How does a small protein hold on to a surface that mixes exposed strand backbone, greasy helical patches and charged side chains? Backbone groups need well-aligned hydrogen-bond partners, nonpolar patches need a close fit, and buried charges need compensation. Here the surface belongs to an exonuclease domain-containing protein from Shewanella, and the binder is a 79-residue minibinder.

Target sequence: MIKKWLNHFHPLTRLNKARQDYIAAHPQLPDFLLALLTQPLPELGAKVTELTYLSLDIETSGLDAKQDHILSVGYVTMRGKRIDLASVGHTYIKGVVRPETAVINHIMPQMVNRAQKLDIVMEHLFRQMQGKLLLVHGKQVEQQFIDHYLMKKYQLPPMPLLWLDTLAIEKSMTLNKASQQDGDYRLISIRQRYGLPEYHGHSASVDAVATAELYLALCTKLFGNQTGEIKQVYRP

Starting binder: MKRPEDLTDEEVEARAEEFLALARERADSPDSLLTEAEKRSPPSPKQRAGVREFTRAGGPPIPFIDADSVLAAIRRNRR

Structure prediction before any mutation:
């Protein structure tokens, strides 16, 4: 009885309710957004090795979605314990990178020539998300910029998506609250502490792969030889 | 062998094409994550761009990274 009560309030159960309410409130959702909200959420006990993830990174001109712009989008698919490097994708956003900002954001001019319109990039990204759990490092940036895009383009409120956040997972393993507040949780710093390979450059696709690698390392640390469950890594 | 940061654009393209060819050779493997449409289509511009960025960053020319490879890397670096 107590366990049934606790599962009723579990964040994934509440997320499923929020998705149903969102669909009911917005009957005119584009098909690729409706698909994100209607795909089944994993059960609380679903094994992390049996799930499919989209690791996602968005590079921005700054940290405020109202004032700053998406510069590029990168992603890679991971099925269970395997990162599929052939699934990697990367796109620069057309018209937002100028010569004076390219140096600051480590974007070469020839890469801008292969840029694409924001709406095309974002629709493609939403279609890539279908059937996959979103995996990020520091979800606030991706969440804020995606939410802002939805508001500007579709006049939609924030979508109730399932986000897995490697920063939040690493932070949850720190026993001392003072260490949590003062710790360095940048992707490169955590990866160095785990002994993961160093990549050169910080493009969105490279960081998406790096985040997926970190997630595998975190699962190994959390579960050892045992298989973990989604409820143990979900930090709403 | 050249450092990844010293590769010309042409060299990055050549290595990216080798990677994509390897991934296509494995498309019918039970391990493949490609959809049927992806198996029949040439690599998209987005995929090519992602593979080029990963190549320039020093990524290995292999179709996947698995948890055992990650664990092995951690163990080597703790010694």
């Amino acid at each position: 009885m107590i366990k049934k009560w606790l599962n009723h309030f579990h964040p994934l159960t509440r997320l499923n309710k929020a998705r149903q309410d969102y669909i009911a409130a917005h009957p005119q959702l584009p098909d690729f957004l409706l698909a994100l909200l209607t795909q089944p959420l994993p059960e609380l006990g679903a094994k992390v090795t049996e799930l499919t993830y989209l690791s996602l990174d968005i590079e921005t001109s700054g940290l405020d979605a109202k004032q700053d712009h998406i510069l590029s989008v990168g992603y890679v698919t991971m099925r269970g314990k395997r990162i599929d490097l052939a699934s990697v994708g990367h796109t620069y956003i057309k018209g937002v990178v100028r010569p004076e900002t390219a140096v600051i954001n480590h974007i070469m001019p020839q890469m801008v020539n292969r840029a694409q319109k924001l709406d095309i990039v974002m629709e493609h990204l939403f279609r890539q998300m279908q059937g996959k759990l979103l995996l990020v490092h520091g979800k606030q940036v991706e969440q804020q910029f995606i939410d802002h895009y939805l508001m500007k383009k579709y006049q939609l409120p924030p979508m109730p998506l399932l986000w897995l956040d490697t920063l939040a997972i690493e932070k949850s393993m720190t026993l001392n609250k003072a260490s949590q507040q003062d710790g360095d949780y940048r992707l490169i710093s955590i990866r160095q502490r785990y002994g993961l390979p160093e990549y050169h450059g910080h493009s969105a696709s490279v960081d998406a792969v790096a985040t997926a690698e970190l997630y595998l390392a975190l699962c190994t640390k959390l579960f050892g030889n045992q298989t973990g469950e989604i409820k143990q890594v979900y930090r709403p | 062998m050249k450092r990844p940061e010293d590769l010309t654009d042409e060299e990055v393209e050549a290595r990216a094409e080798e990677f994509l060819a390897l991934a296509r050779e494995r498309a019918d493997s039970p391990d493949s994550l490609l959809t049927e449409a992806e198996k029949r289509s040439p690599p998209s511009p987005k995929q090519r761009a992602g593979v080029r960025e990963f190549t320039r960053a020093g990524g290995p020319p292999i179709p996947f990274i698995d948890a055992d490879s990650v664990l092995a890397a951690i163990r080597r670096n703790r010694r």

All structures and outcomes here are computed predictions, and none comes from an assay. Each mutant is compared with the parent, the best design up to that point.

## Mutant 1: R56E/V70I

Problem: What does R56E/V70I do to recognition of the target?

Solution: Predicted recognition suffers. In the parent, binder Arg56 grazes the target's Met111, and binder Val70 rests on the target's Leu216. The mutant has no reliable pose, so neither the charge reversal nor the added bulk can be singled out. The parent stays.

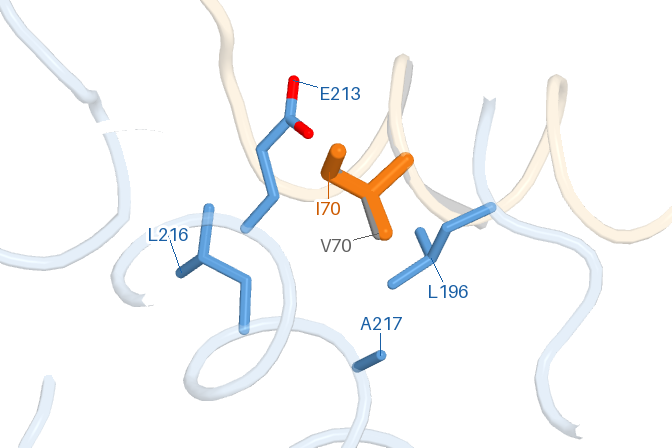
V70I near the target's Leu196, Glu213, Leu216 and Ala217, with the old side chain gray, the new one orange and target residues blue. Dashes in these pictures mark polar contacts in a single prediction; only those that persist from model to model count as bonds in the text.

## Mutant 2: A57V

Problem: Does A57V confer improved recognition?

Solution: No, predicted recognition worsens sharply. Binder Ala57, in helix 3, shares a backbone hydrogen bond with the target's His200 and touches its Val206. Valine yields no dependable pose and is dropped. With the backbones so close, there may be no room for a branched side chain.

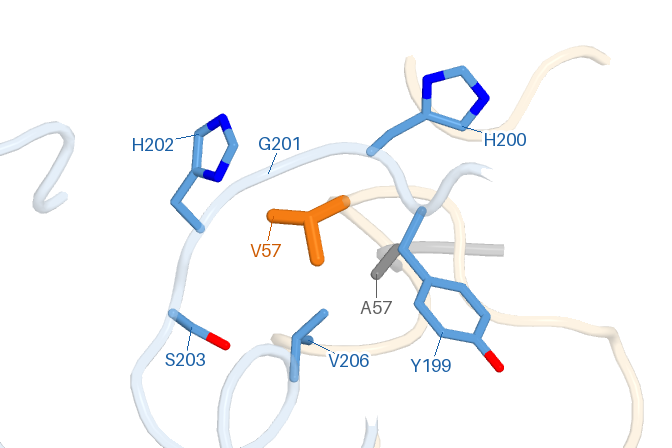
A57V laid onto the parent's pose, beside the target's Tyr199, His200, Ser203 and Val206.

## Mutant 3: A67I/V70A

Problem: Does A67I/V70A render the binder less effective?

Solution: Yes, predicted binding is far poorer. In the parent's helix 4, Ala67 touches the target's Lys81 and bonds to its backbone, while Val70 meets the target's Leu216. Enlarging one and trimming the other leaves no credible pose, and the cause could be either. Neither is kept.

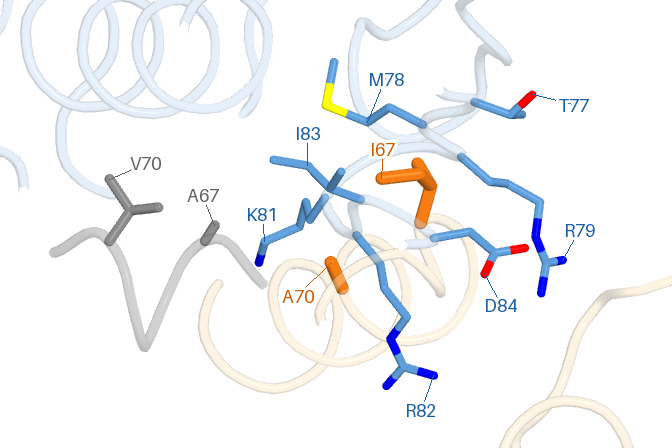
A67I/V70A laid onto the parent's pose, near the target's Lys81, Arg82 and Ile83.

## Mutant 4: L71M

Problem: How does L71M affect recognition?

Solution: Predicted recognition looks essentially the same. Leucine and methionine both lie against the target's Thr220, suggesting that either nonpolar chain suits this spot in helix 4. A few new contacts elsewhere, including binder Val70 with the target's Glu213, bring no clear benefit. Leucine stays.

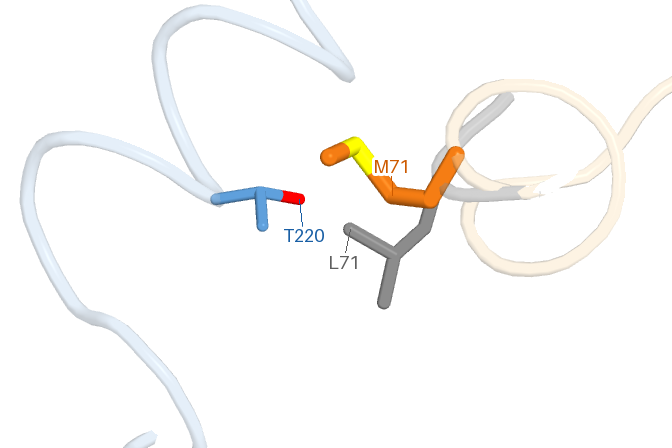
L71M beside the target's Thr220.

## Mutant 5: A57Y

Problem: Does A57Y improve recognition?

Solution: No, it is predicted to be much worse. Alanine sits snugly against the target's His200 and Val206, whereas tyrosine gives no trustworthy pose. Since both valine and tyrosine fare badly, a size limit is the likely explanation. Alanine stays.

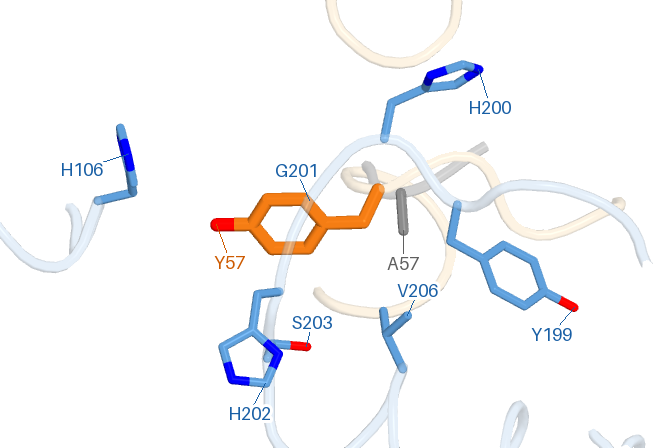
A57Y among the target's His106, Tyr199, His200, Ser203 and Val206.

## Mutant 6: G59E

Problem: Does G59E make the binder less effective?

Solution: Yes, far less effective in the prediction. Binder Gly59 lies in a loop and only brushes the target's Tyr199. Glutamate gives no reliable pose, perhaps because a carboxylate is costly to shield from water beside an aromatic ring. The parent stands.

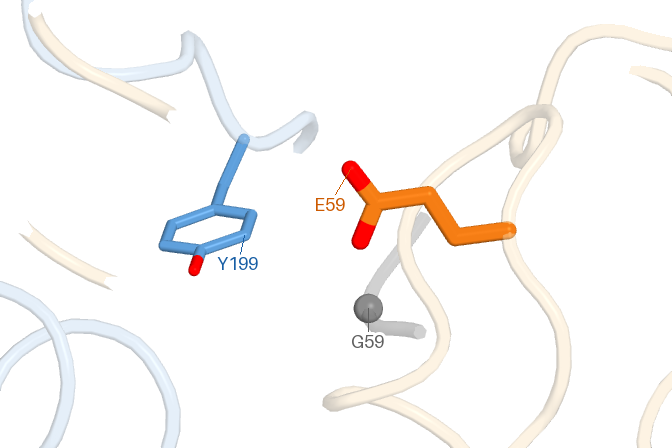
G59E laid onto the parent's pose, beside the target's Tyr199.

## Mutant 7: D66I

Problem: What is the effect of D66I on recognition?

Solution: Predicted recognition suffers badly, and no convincing pose emerges. Binder Asp66, in the short strand, makes only glancing contact with the target's Lys81, Arg82 and Leu216. Those contacts explain little, although a negative charge near lysine and arginine may help even without close packing. Aspartate stays.

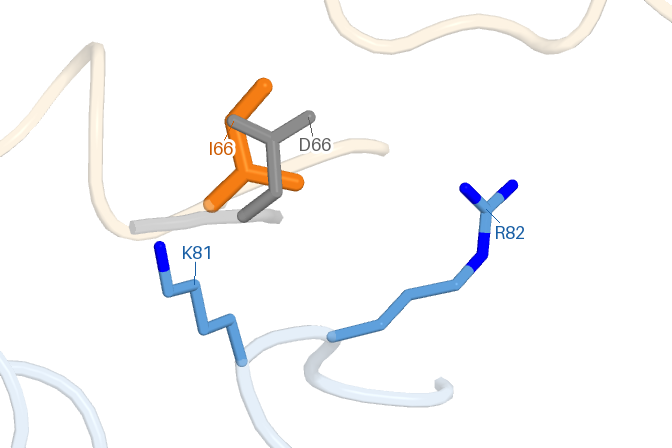
D66I beside the target's Lys81 and Arg82.

## Mutant 8: K46Q

Problem: Does K46Q confer better recognition?

Solution: Yes, predicted recognition improves greatly. Like lysine, binder Gln46 in helix 3 bonds to the backbone of the target's His90 and touches its His124, though contact with its Thr91 lapses. Elsewhere, binder Leu33 gains the target's Arg82. These small changes hardly explain the gain; possibly a neutral chain is easier to seat here than a positive one. This mutant becomes the parent.

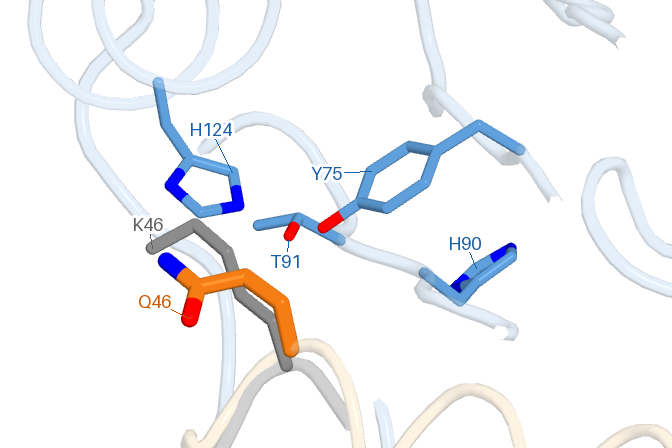
K46Q among the target's Tyr75, His90, Thr91 and His124.

## Mutant 9: F64L/I65L

Problem: Does F64L/I65L leave the binder less effective?

Solution: Yes, predicted binding is poorer. The pose shifts, and binder strand residue 64 leaves the target's Arg82 for Pro197 and Glu213. Binder Leu65 keeps the backbone bond to the target's Ile83, but packs only against Leu85, where isoleucine also reached Ile83 and Glu213. A new salt bridge from binder Glu53 to the target's Arg114 does not compensate. Isoleucine generally suits strands better than leucine, but either mutation could be responsible. Both are dropped.

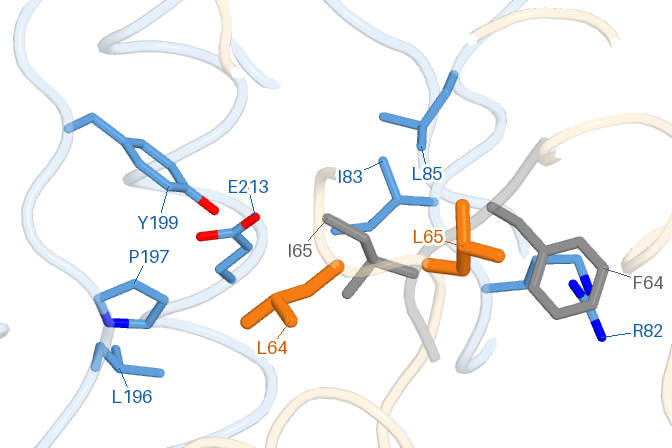
F64L/I65L near the target's Arg82, Ile83, Leu85, Pro197 and Glu213.

## Mutant 10: P63V/A67L

Problem: How does P63V/A67L change recognition?

Solution: Predicted recognition improves markedly. Binder Val63 preserves proline's backbone bond to the target's Leu85. Binder Leu67 preserves the bond to the target's Lys81 and now packs against both that residue and Leu216. Leucine plausibly fills a nonpolar gap, while valine may suit the approach to the strand, but their contributions cannot be separated. Position 67 evidently can hold more than alanine, despite mutant 3. Both mutations enter the parent.

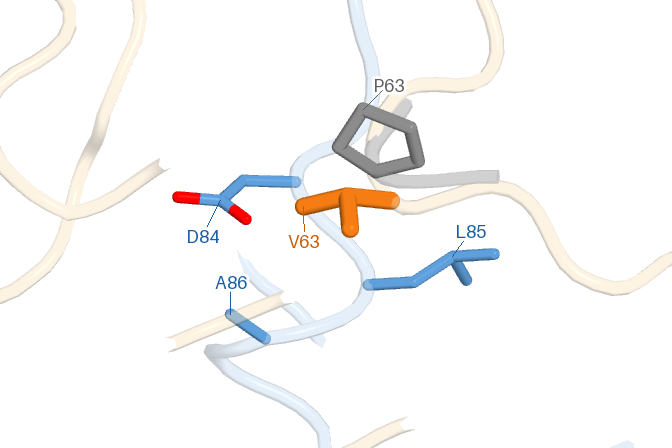
P63V beside the target's Asp84, Leu85 and Ala86.

## Mutant 11: V63F/D66I

Problem: Does V63F/D66I bring improved recognition?

Solution: No, predicted recognition falls steeply. Binder Phe63 retains the backbone bond to the target's Leu85. However, binder Asp66 forms a salt bridge with the target's Arg82 in this parent, and isoleucine can only lean against it. The pose shifts, and binder Phe19 loses the target's Leu85. D66I was also harmful alone, making it the likelier cause, though phenylalanine may contribute. The parent stays.

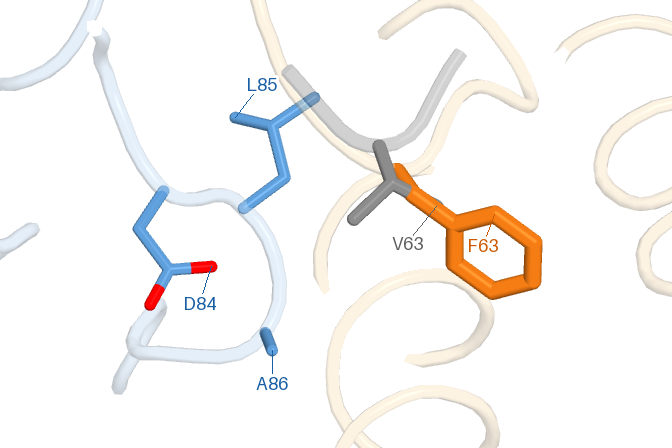
V63F beside the target's Asp84, Leu85 and Ala86.

## Mutant 12: L33V/G59I

Problem: Does L33V/G59I render the binder less effective?

Solution: No, it is predicted to be more effective. Binder Val33, in a loop, gives up the target's Met78 but keeps Thr77, Arg79 and Asp84. Binder Ile59 covers the target's Tyr199, Val206 and Val209, where glycine hardly made contact, and binder Phe54 gives up Tyr199. A nonpolar patch would explain why isoleucine fits where glutamate did not, although neither of these two mutations is tested alone. Both are carried forward.

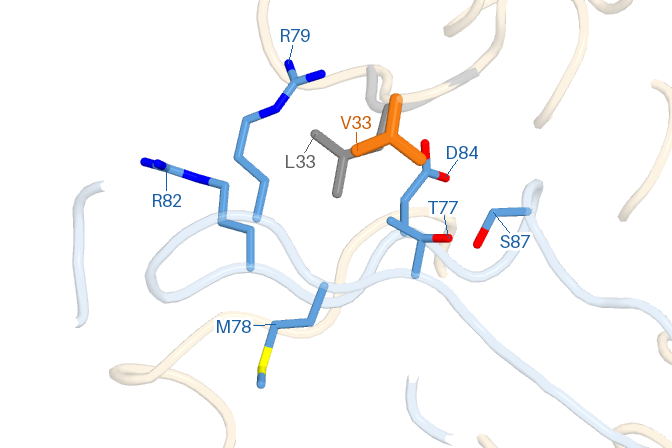
L33V near the target's Thr77, Met78, Arg79 and Asp84.

## Mutant 13: V33E/G58F

Problem: What does V33E/G58F do to recognition?

Solution: Predicted recognition suffers greatly. Binder Glu33 still touches the target's Arg79 but loses Thr77 and Asp84, including the hydrogen bond to the latter. Binder Gly58 skimmed the target's Tyr199, yet phenylalanine finds no lasting partner. The salt bridge from binder Asp31 to the target's Arg82 also disappears. Repulsion from the target's Asp84 or loss of glycine's flexibility could be at work. Neither mutation is kept.

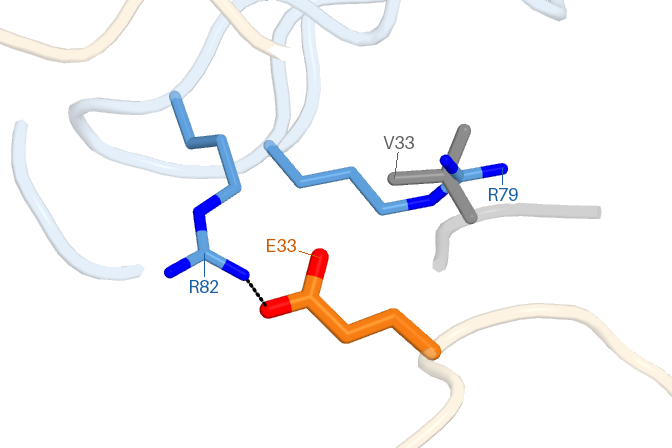
V33E near the target's Arg79 and Arg82, with the old binder laid onto the new pose.

## Mutant 14: D9G/Q46M

Problem: Does D9G/Q46M confer improved recognition?

Solution: No, predicted recognition is essentially unaffected. In the binder's helix 1, Gly9 forfeits aspartate's hydrogen bond to the target's Gln110. Binder Met46 keeps the backbone bond to the target's His90 and extends its packing from Gly89 to His90, Thr91 and His124. The effects may cancel, or both may be small. The parent stands.

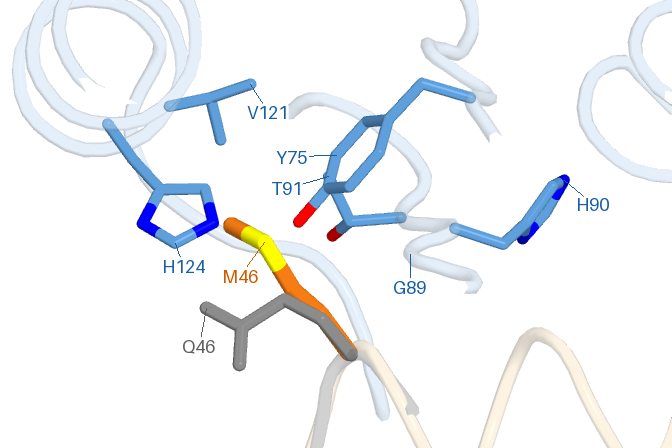
Q46M among the target's Gly89, His90, Thr91 and His124.

## Mutant 15: F54I

Problem: Does F54I make the binder less effective?

Solution: No, it is predicted to be about equally effective. Binder Ile54, in helix 3, keeps the target's Leu85, Val88 and Val206 but no longer reaches Ser205 or Val209. Nonpolar bulk seems to matter more here than an aromatic ring. With no gain, phenylalanine stays.

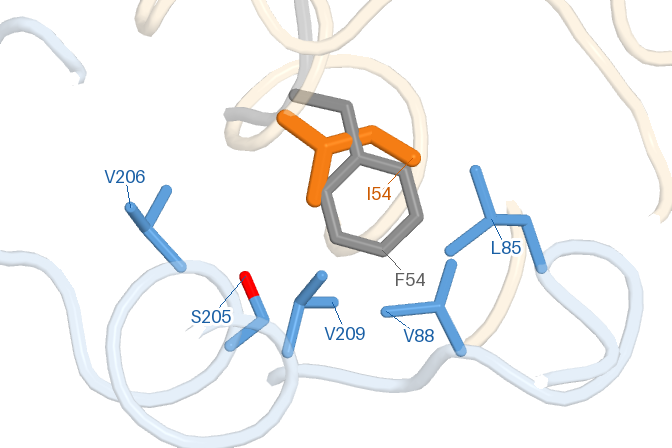
F54I among the target's Leu85, Val88, Ser205, Val206 and Val209.

## The resulting design

The best design is mutant 12, which carries L33V/K46Q/G59I/P63V/A67L. It is predicted to bind far better than the starting binder, with a confidently modelled interface.

Final binder: MKRPEDLTDEEVEARAEEFLALARERADSPDSVLTEAEKRSPPSPQQRAGVREFTRAGIPPIVFIDLDSVLAAIRRNRR

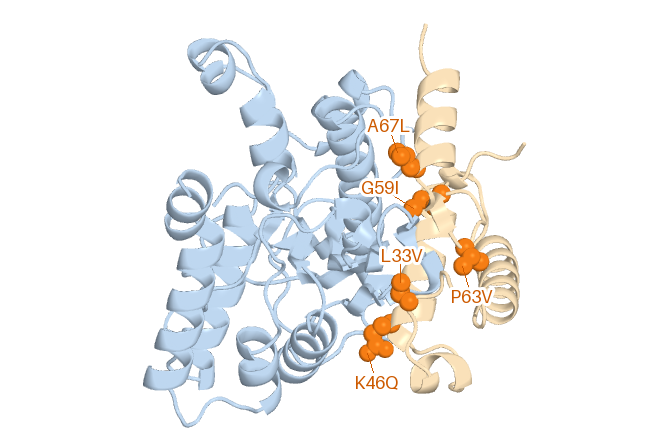
The final complex, with the target pale blue, the binder pale orange and side chains that differ from the start as orange spheres.

## What the target wants

The predictions favor a binder anchored by backbone hydrogen bonds: binder residues 63, 65 and 67 pair with the target's Leu85, Ile83 and Lys81, residue 46 with His90, and residue 57 with His200. Around these, they favor well-fitted nonpolar side chains. On the binder, that means phenylalanine or isoleucine at 54, isoleucine at 65, and leucine or methionine at 71. Val63 with Leu67, and Val33 with Ile59, are supported as pairs, with Leu67 reaching the target's Leu216 and Ile59 covering its Tyr199, Val206 and Val209.

Binder position 57 does best as a small alanine, and position 46 with a neutral chain, glutamine or probably methionine, rather than lysine. Binder Asp31 and Asp66 offer negative charge beside the target's Arg82. The predictions disfavor bulk at 57, glutamate at 59 and isoleucine at 66. They also caution against R56E/V70I, A67I/V70A, F64L/I65L and V33E/G58F, where the harm cannot be assigned to one mutation.